Researcher: The target is an antibiotic biosynthesis monooxygenase from Cyanophyceae.

Target sequence: MVASGPIPQAVSPQEDRSTMTGVVRTIGKVIAKPGKADALKALLMEVTELARENPGCLRFELLQGHANPGEFVTLGTWQDDAAFQSHFRSGYIDEFMREIPDLVDHPPDIQWYSPVM

Starting minibinder: VERLIREVVEEVQKESYLSPKLIEHAAWMARVVFEVLEYQFPGDAERVEREFREFFRGFLRRLAQ

The predicted pose of the binder on its target:
Amino acid sequence: MVASGPIPQAVSPQEDRSTMTGVVRTIGKVIAKPGKADALKALLMEVTELARENPGCLRFELLQGHANPGEFVTLGTWQDDAAFQSHFRSGYIDEFMREIPDLVDHPPDIQWYSPVM
Amino acid sequence: VERLIREVVEEVQKESYLSPKLIEHAAWMARVVFEVLEYQFPGDAERVEREFREFFRGFLRRLAQ
Repeated sequence: MVASGPIPQAVSPQEDRSTMTGVVRTIGKVIAKPGKADALKALLMEVTELARENPGCLRFELLQGHANPGEFVTLGTWQDDAAFQSHFRSGYIDEFMREIPDLVDHPPDIQWYSPVM
Repeated sequence: VERLIREVVEEVQKESYLSPKLIEHAAWMARVVFEVLEYQFPGDAERVEREFREFFRGFLRRLAQ
């Protein structure tokens, strides 16, 4: 949970398998138009920073493809379905959606999952 | 859900311009939200439809600004 702060933490629900049944994992794939990889990366970095601040976001990561540097993958972990839905209602998603049509040829591919392990 | 997307798009287009590319991207996001609503409210199609329309209408209106 917290790797950094000396601040006492509220005790989180303890890791029982039953406390993990509401968690949602997400995978998003976004592929930049030729010549737009740097712009898309910057936009996705901003989304990543703001998503990490969203209540209920347990983890959010941004990856760049080695074989295709214009391909990006987001990995999200949300405490429950409602937390995942609130992500789509956030202002940073509105801005993302306004900018993304000029940066990609195809809409982002977003899939969501329940963890098995 | 395609019918719902079309109906809401047509509703918002009466008051605002929405480019075809913006519509395509917004519809992709909307399908994800619809699936989550179906999971949250299994078997309650009326609630899913009502909450989807409310979400998507607001979403498109914000994007059009």

Modeller: Every structure and every effect on binding here is a computational prediction, not a measurement.

Researcher: Is M29L in the binder predicted to strengthen or weaken the complex?

Modeller: To strengthen it greatly, so this variant becomes the reference, the design we build on and compare against. On the binder's second helix, methionine lies against target F88, M97 and I110. Leucine keeps F88 and M97 but gives up I110, and its less flexible, branched shape may fit this hydrophobic patch better. Among other shifts, binder Q40 gains a hydrogen bond to target D81, and binder L63 reaches target R98.

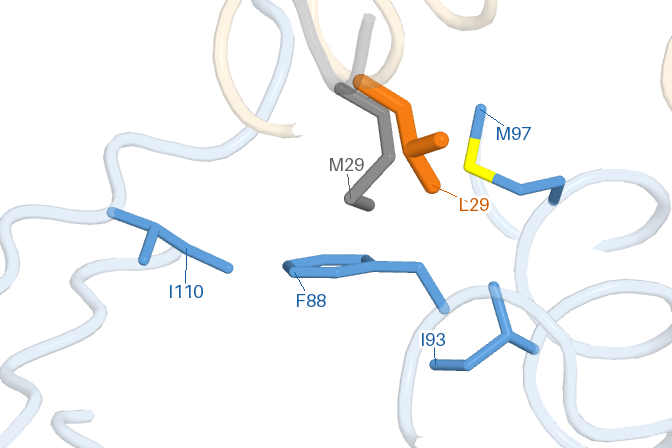
M29L beside target F88, I93, M97 and I110, with the old side chain gray, the new one orange and target residues blue. These views use one predicted model apiece and draw its polar contacts as dashes; only those that persist from model to model count as bonds in the text.

Researcher: Is predicted binding lower or higher after L29V?

Modeller: Much lower. Valine still meets target F88 and M97, but being shorter, it probably fills the space less well. The new links from binder Q40 to target D81 and from binder L63 to target R98 also disappear.

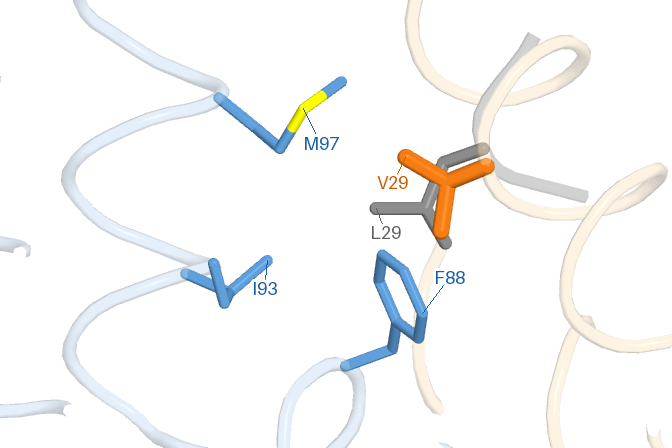
L29V with target F88, I93 and M97.

Researcher: Is the K21A variant expected to bind less or more avidly than the reference?

Modeller: About equally, so the lysine stays. It rests on target P101, close to the like charge of target K33, whereas alanine only grazes P101. Relief from repulsion may offset the lost packing.

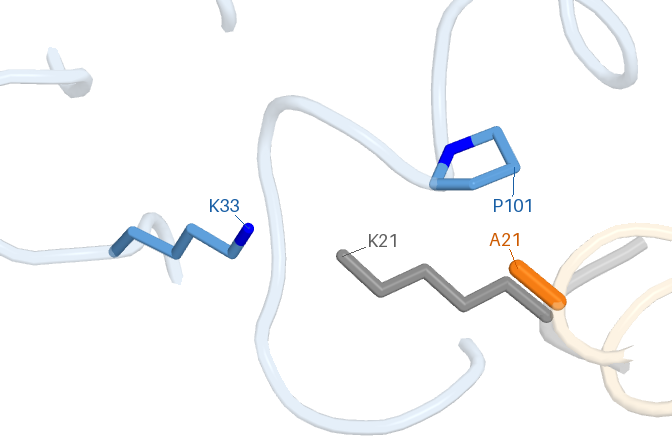
K21A near target K33 and P101.

Researcher: Would V33T/F55Q make the binder better?

Modeller: Probably not; it looks far worse. Binder V33 leans on target F88, while threonine just brushes target Q85. On the binder's third helix, F55 lies along target R89, and glutamine trades that for a hydrogen bond to Q85. Losing nonpolar contact is a plausible cause, though neither substitution can be blamed alone.

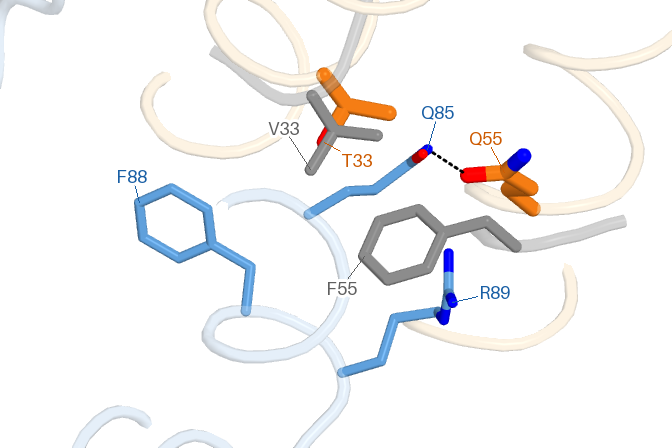
V33T/F55Q with target Q85, F88 and R89.

Researcher: Describe the change in predicted affinity from L63W.

Modeller: It falls sharply. Leucine, on the third helix, contacts target D94, M97 and R98; tryptophan leaves D94 and reaches target P101. Further away, binder V33 loses target F88 and binder Q40 loses target D81, which suggests the bulky ring disturbs how the binder sits.

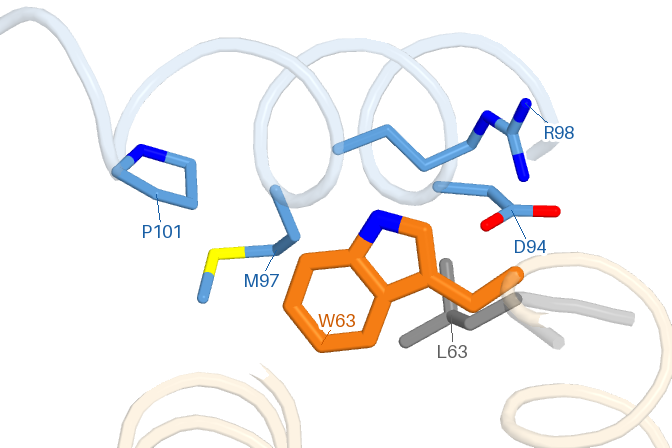
L63W with target D94, M97, R98 and P101.

Researcher: Does H25F strengthen or weaken the modelled complex?

Modeller: It strengthens it, and joins M29L in the reference. Histidine, on the second helix, touches target I100, P101 and P107. Phenylalanine keeps these and adds V104 and H106 in the target's loop. A slightly larger, nonpolar ring probably suits this proline-rich surface better.

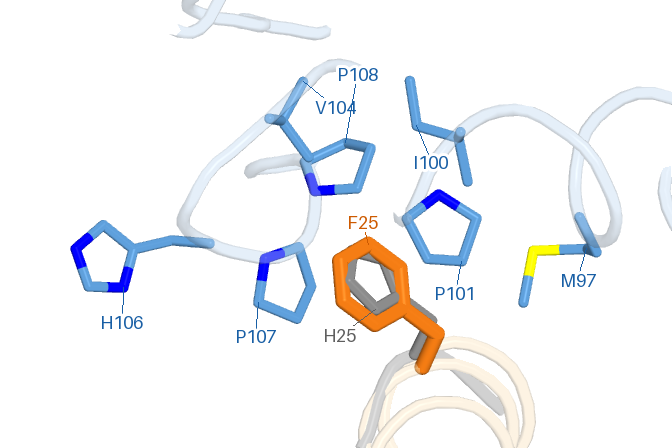
H25F with target I100, P101, V104, H106 and P107.

Researcher: Is computed binding lower or higher after E35L?

Modeller: Lower. The glutamate accepts a hydrogen bond from target W112, whereas leucine can only rest against the ring. New packing appears nearby, including binder V32 against W112, but apparently does not make up for that bond.

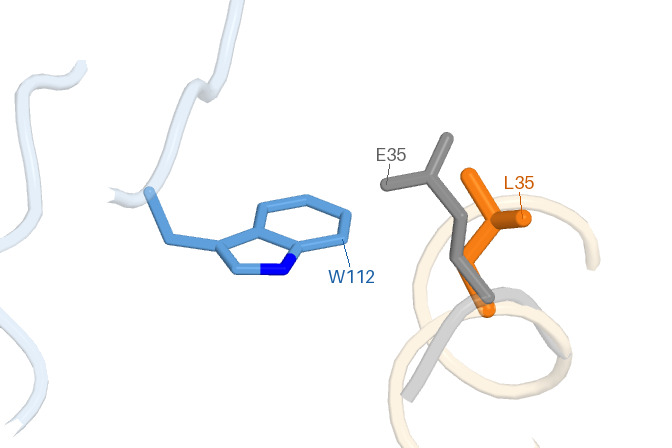
E35L beside target W112.

Researcher: Is the Q40F variant predicted to bind less or more avidly than the reference?

Modeller: Far less avidly. Glutamine hydrogen-bonds to target D81 and Q85. Phenylalanine touches target V24 and D81 but cannot form those bonds, and binder E35 and Y39 lose their hydrogen bond and packing, respectively, with target W112. This end of the second helix seems to depend on polar anchoring.

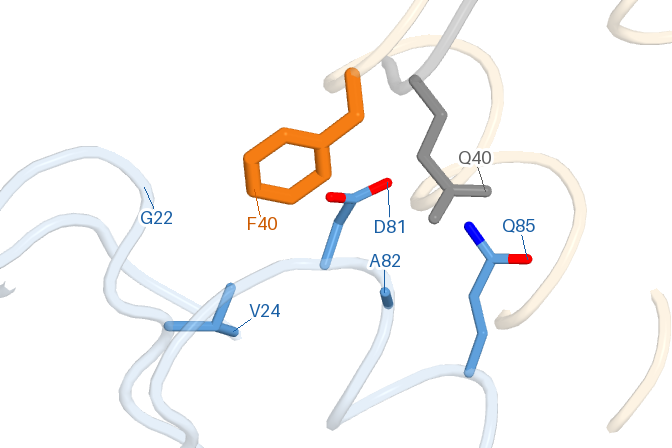
Q40F with target V24, D81, A82 and Q85.

Researcher: Would E24R improve the binder?

Modeller: Probably not; it looks unchanged, so glutamate stays. Contact with target P107 gives way to a hydrogen bond from arginine to the backbone of target D105. The exchange appears even, and the position seems to tolerate either charge.

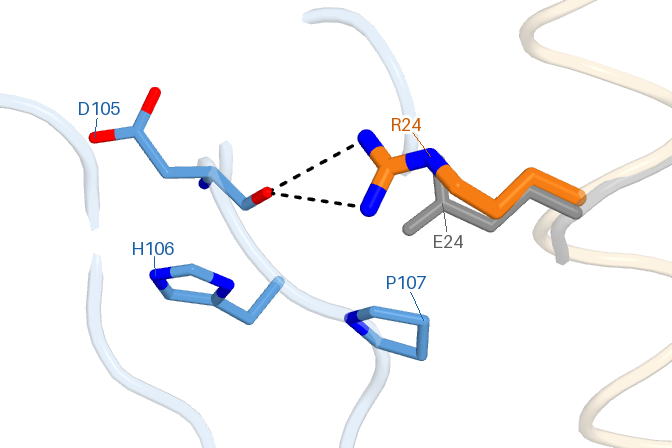
E24R near target D105, H106 and P107.

Researcher: What happens to predicted affinity with L29W?

Modeller: It drops steeply. Tryptophan keeps leucine's contacts with target F88 and M97, adds target I93, F96 and I110, and hydrogen-bonds to the F88 backbone. Those contacts alone don't explain the drop; the ring may be too large to sit comfortably between the helices.

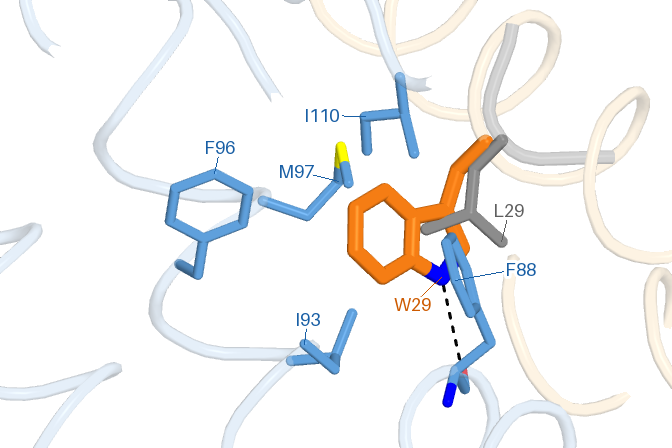
L29W with target F88, I93, F96, M97 and I110.

Researcher: Is V32S expected to strengthen or weaken the complex?

Modeller: To weaken it greatly. Valine sits against the rings of target F84 and F88, and serine retains only F88. A small polar group probably leaves this aromatic surface poorly covered, and burying a hydroxyl without a partner is generally costly.

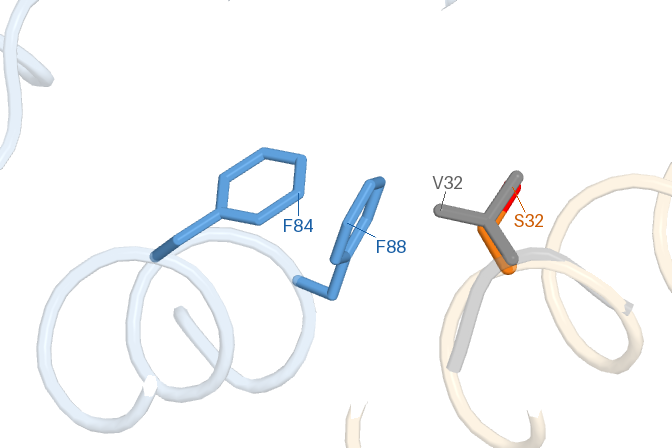
V32S beside target F84 and F88.

Researcher: Is modelled binding lower or higher after F59W?

Modeller: Lower. Either ring reaches target M97 from the binder's third helix, and tryptophan adds a hydrogen bond to target D94. The contacts offer no clear reason for the loss, though the extra bulk may be awkward here.

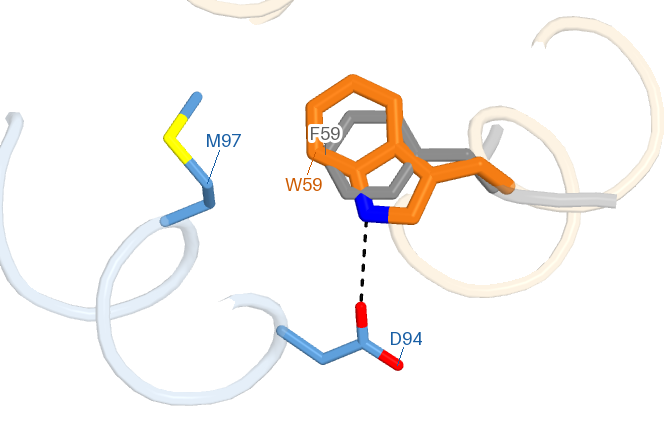
F59W with target D94 and M97.

Researcher: Do the predictions have the Y39F variant binding less or more avidly than the reference?

Modeller: About equally avidly, and tyrosine is retained. Both rings lie against target D81 and W112, so the hydroxyl appears to contribute little.

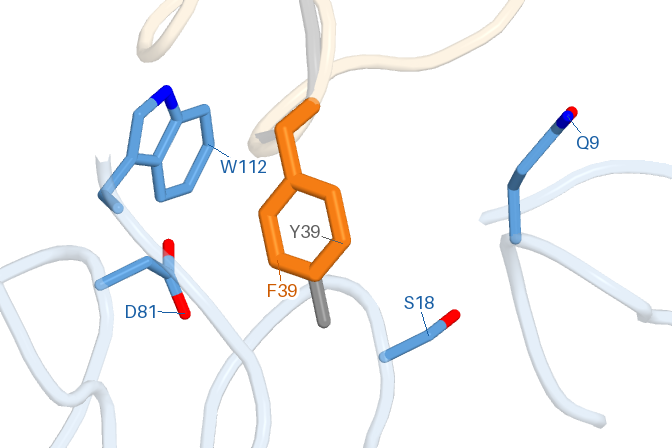
Y39F near target D81 and W112, with the old binder laid onto the new pose.

Researcher: Would A26F/V33N make a better binder?

Modeller: Probably not; it looks worse. Binder A26 hardly reaches target M97, while phenylalanine makes real contact. At binder position 33, asparagine swaps valine's packing against target F88 for a hydrogen bond to target R89. Binder L29 also gains target I93, and binder L63 loses M97. Both variants with a polar residue at 33 fare poorly, but each carries another substitution, so the cause remains uncertain.

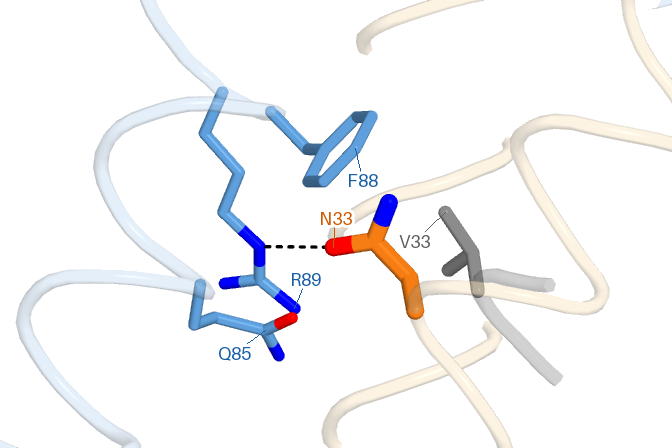
V33N with target Q85, F88 and R89.

Researcher: Describe how predicted affinity responds to W28S/F55W.

Modeller: It rises, and both substitutions enter the reference. Binder W28 contacts target M97, P107, P108 and I110 and hydrogen-bonds to the P108 backbone; serine keeps only P107. At binder position 55, tryptophan lies along target R89 as phenylalanine does. Binder K21 also regains a hydrogen bond to the backbone of target V104, present in the starting design.

The contacts don't readily explain the gain. Less bulk at 28 might let the helix settle, or a broader ring at 55 might suit the arginine, but neither effect is isolated.

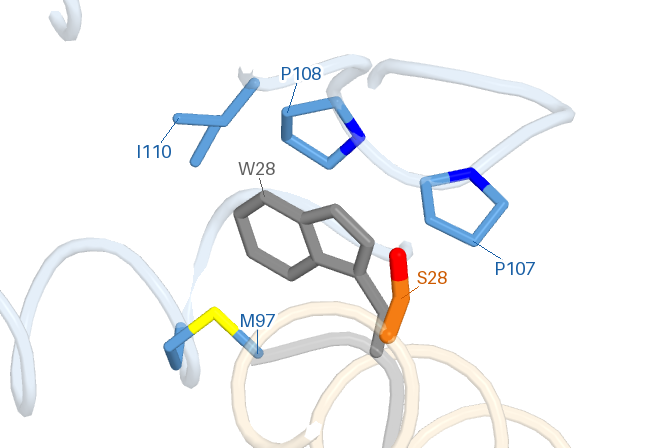
W28S with target M97, P107, P108 and I110.

Researcher: Does K21S/F59A strengthen or weaken the predicted complex?

Modeller: It weakens it. Serine loses the lysine's hydrogen bonds to the backbone of target P101 and V104, and only skims P101. Alanine at 59 loses target M97 and has no consistent partner. The neutral K21A result points toward position 59, but it comes from an earlier reference without those lysine bonds, so either substitution could matter.

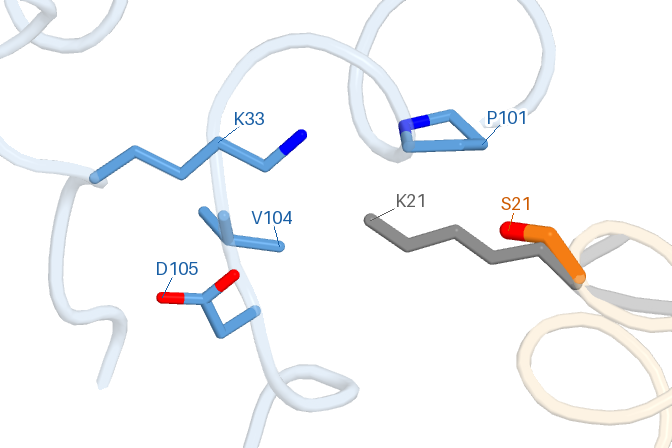
K21S near target K33, P101, V104 and D105.

Researcher: Is predicted binding lower or higher with L29Y?

Modeller: Much lower. Tyrosine adds target I93 and I110 to leucine's F88 and M97, while binder V32 loses I110. With methionine, valine and tryptophan also well behind leucine, the site seems to reward a particular size and shape more than extra reach.

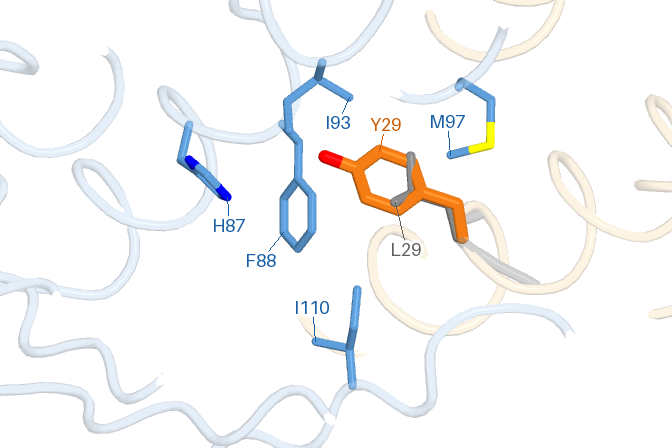
L29Y with target F88, I93, M97 and I110.

Researcher: Is the F59L variant expected to bind less or more avidly than the reference?

Modeller: About equally, so phenylalanine stays. Leucine gives up target M97 and makes only glancing contact with target D94, which suggests that touching M97 from this position is dispensable.

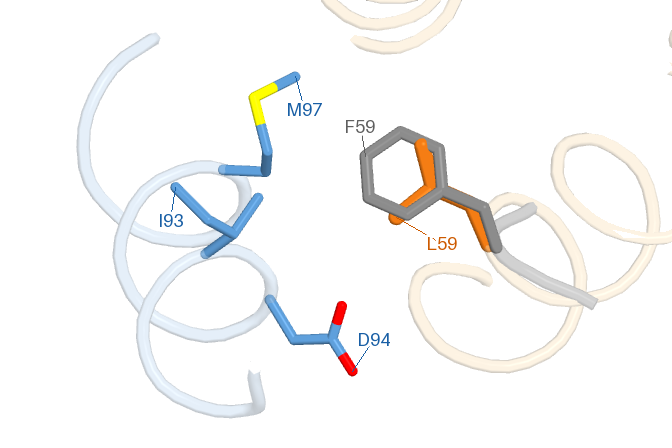
F59L with target I93, D94 and M97.

Researcher: Which design comes out best overall?

Modeller: The one carrying H25F/W28S/M29L/F55W. It is predicted to bind far better than the starting design, and its interface is modelled with confidence.

Final sequence: VERLIREVVEEVQKESYLSPKLIEFAASLARVVFEVLEYQFPGDAERVEREFREWFRGFLRRLAQ

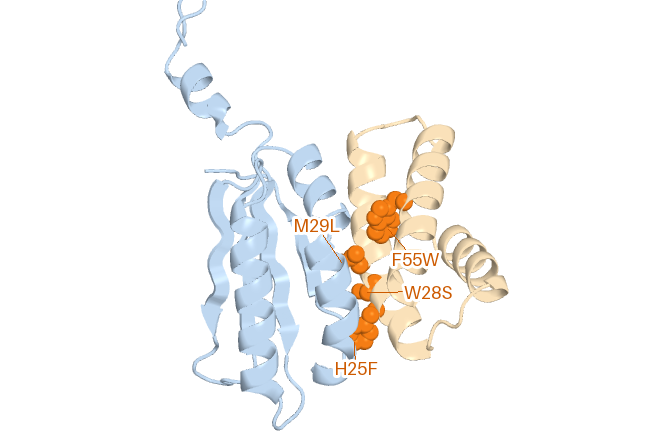
The whole final complex, with the target pale blue, the binder pale orange and the side chains that differ from the start as orange spheres.

Researcher: What does this target want from a binder?

Modeller: The predictions favor a closely fitted hydrophobic face on the binder's second helix. That means phenylalanine at 25 against the target's I100 to P107 stretch, leucine at 29 against target F88 and M97, and valine at 32 against target F84 and F88. Valine at 33 also looks worth keeping, though the evidence comes from paired substitutions. Beside this face they favor hydrogen-bonding side chains: binder E35 for target W112, and binder Q40 for target D81 and Q85.

Serine at binder position 28 and tryptophan at 55 are favored as a pair. There is some freedom elsewhere in the binder, since K21A, E24R, Y39F and F59L each change little.

The predictions argue against valine or large aromatic rings at 29, serine at 32, tryptophan at 59 or 63, and hydrophobic replacements at 35 and 40. A side chain that touches more of this target does not necessarily improve predicted binding.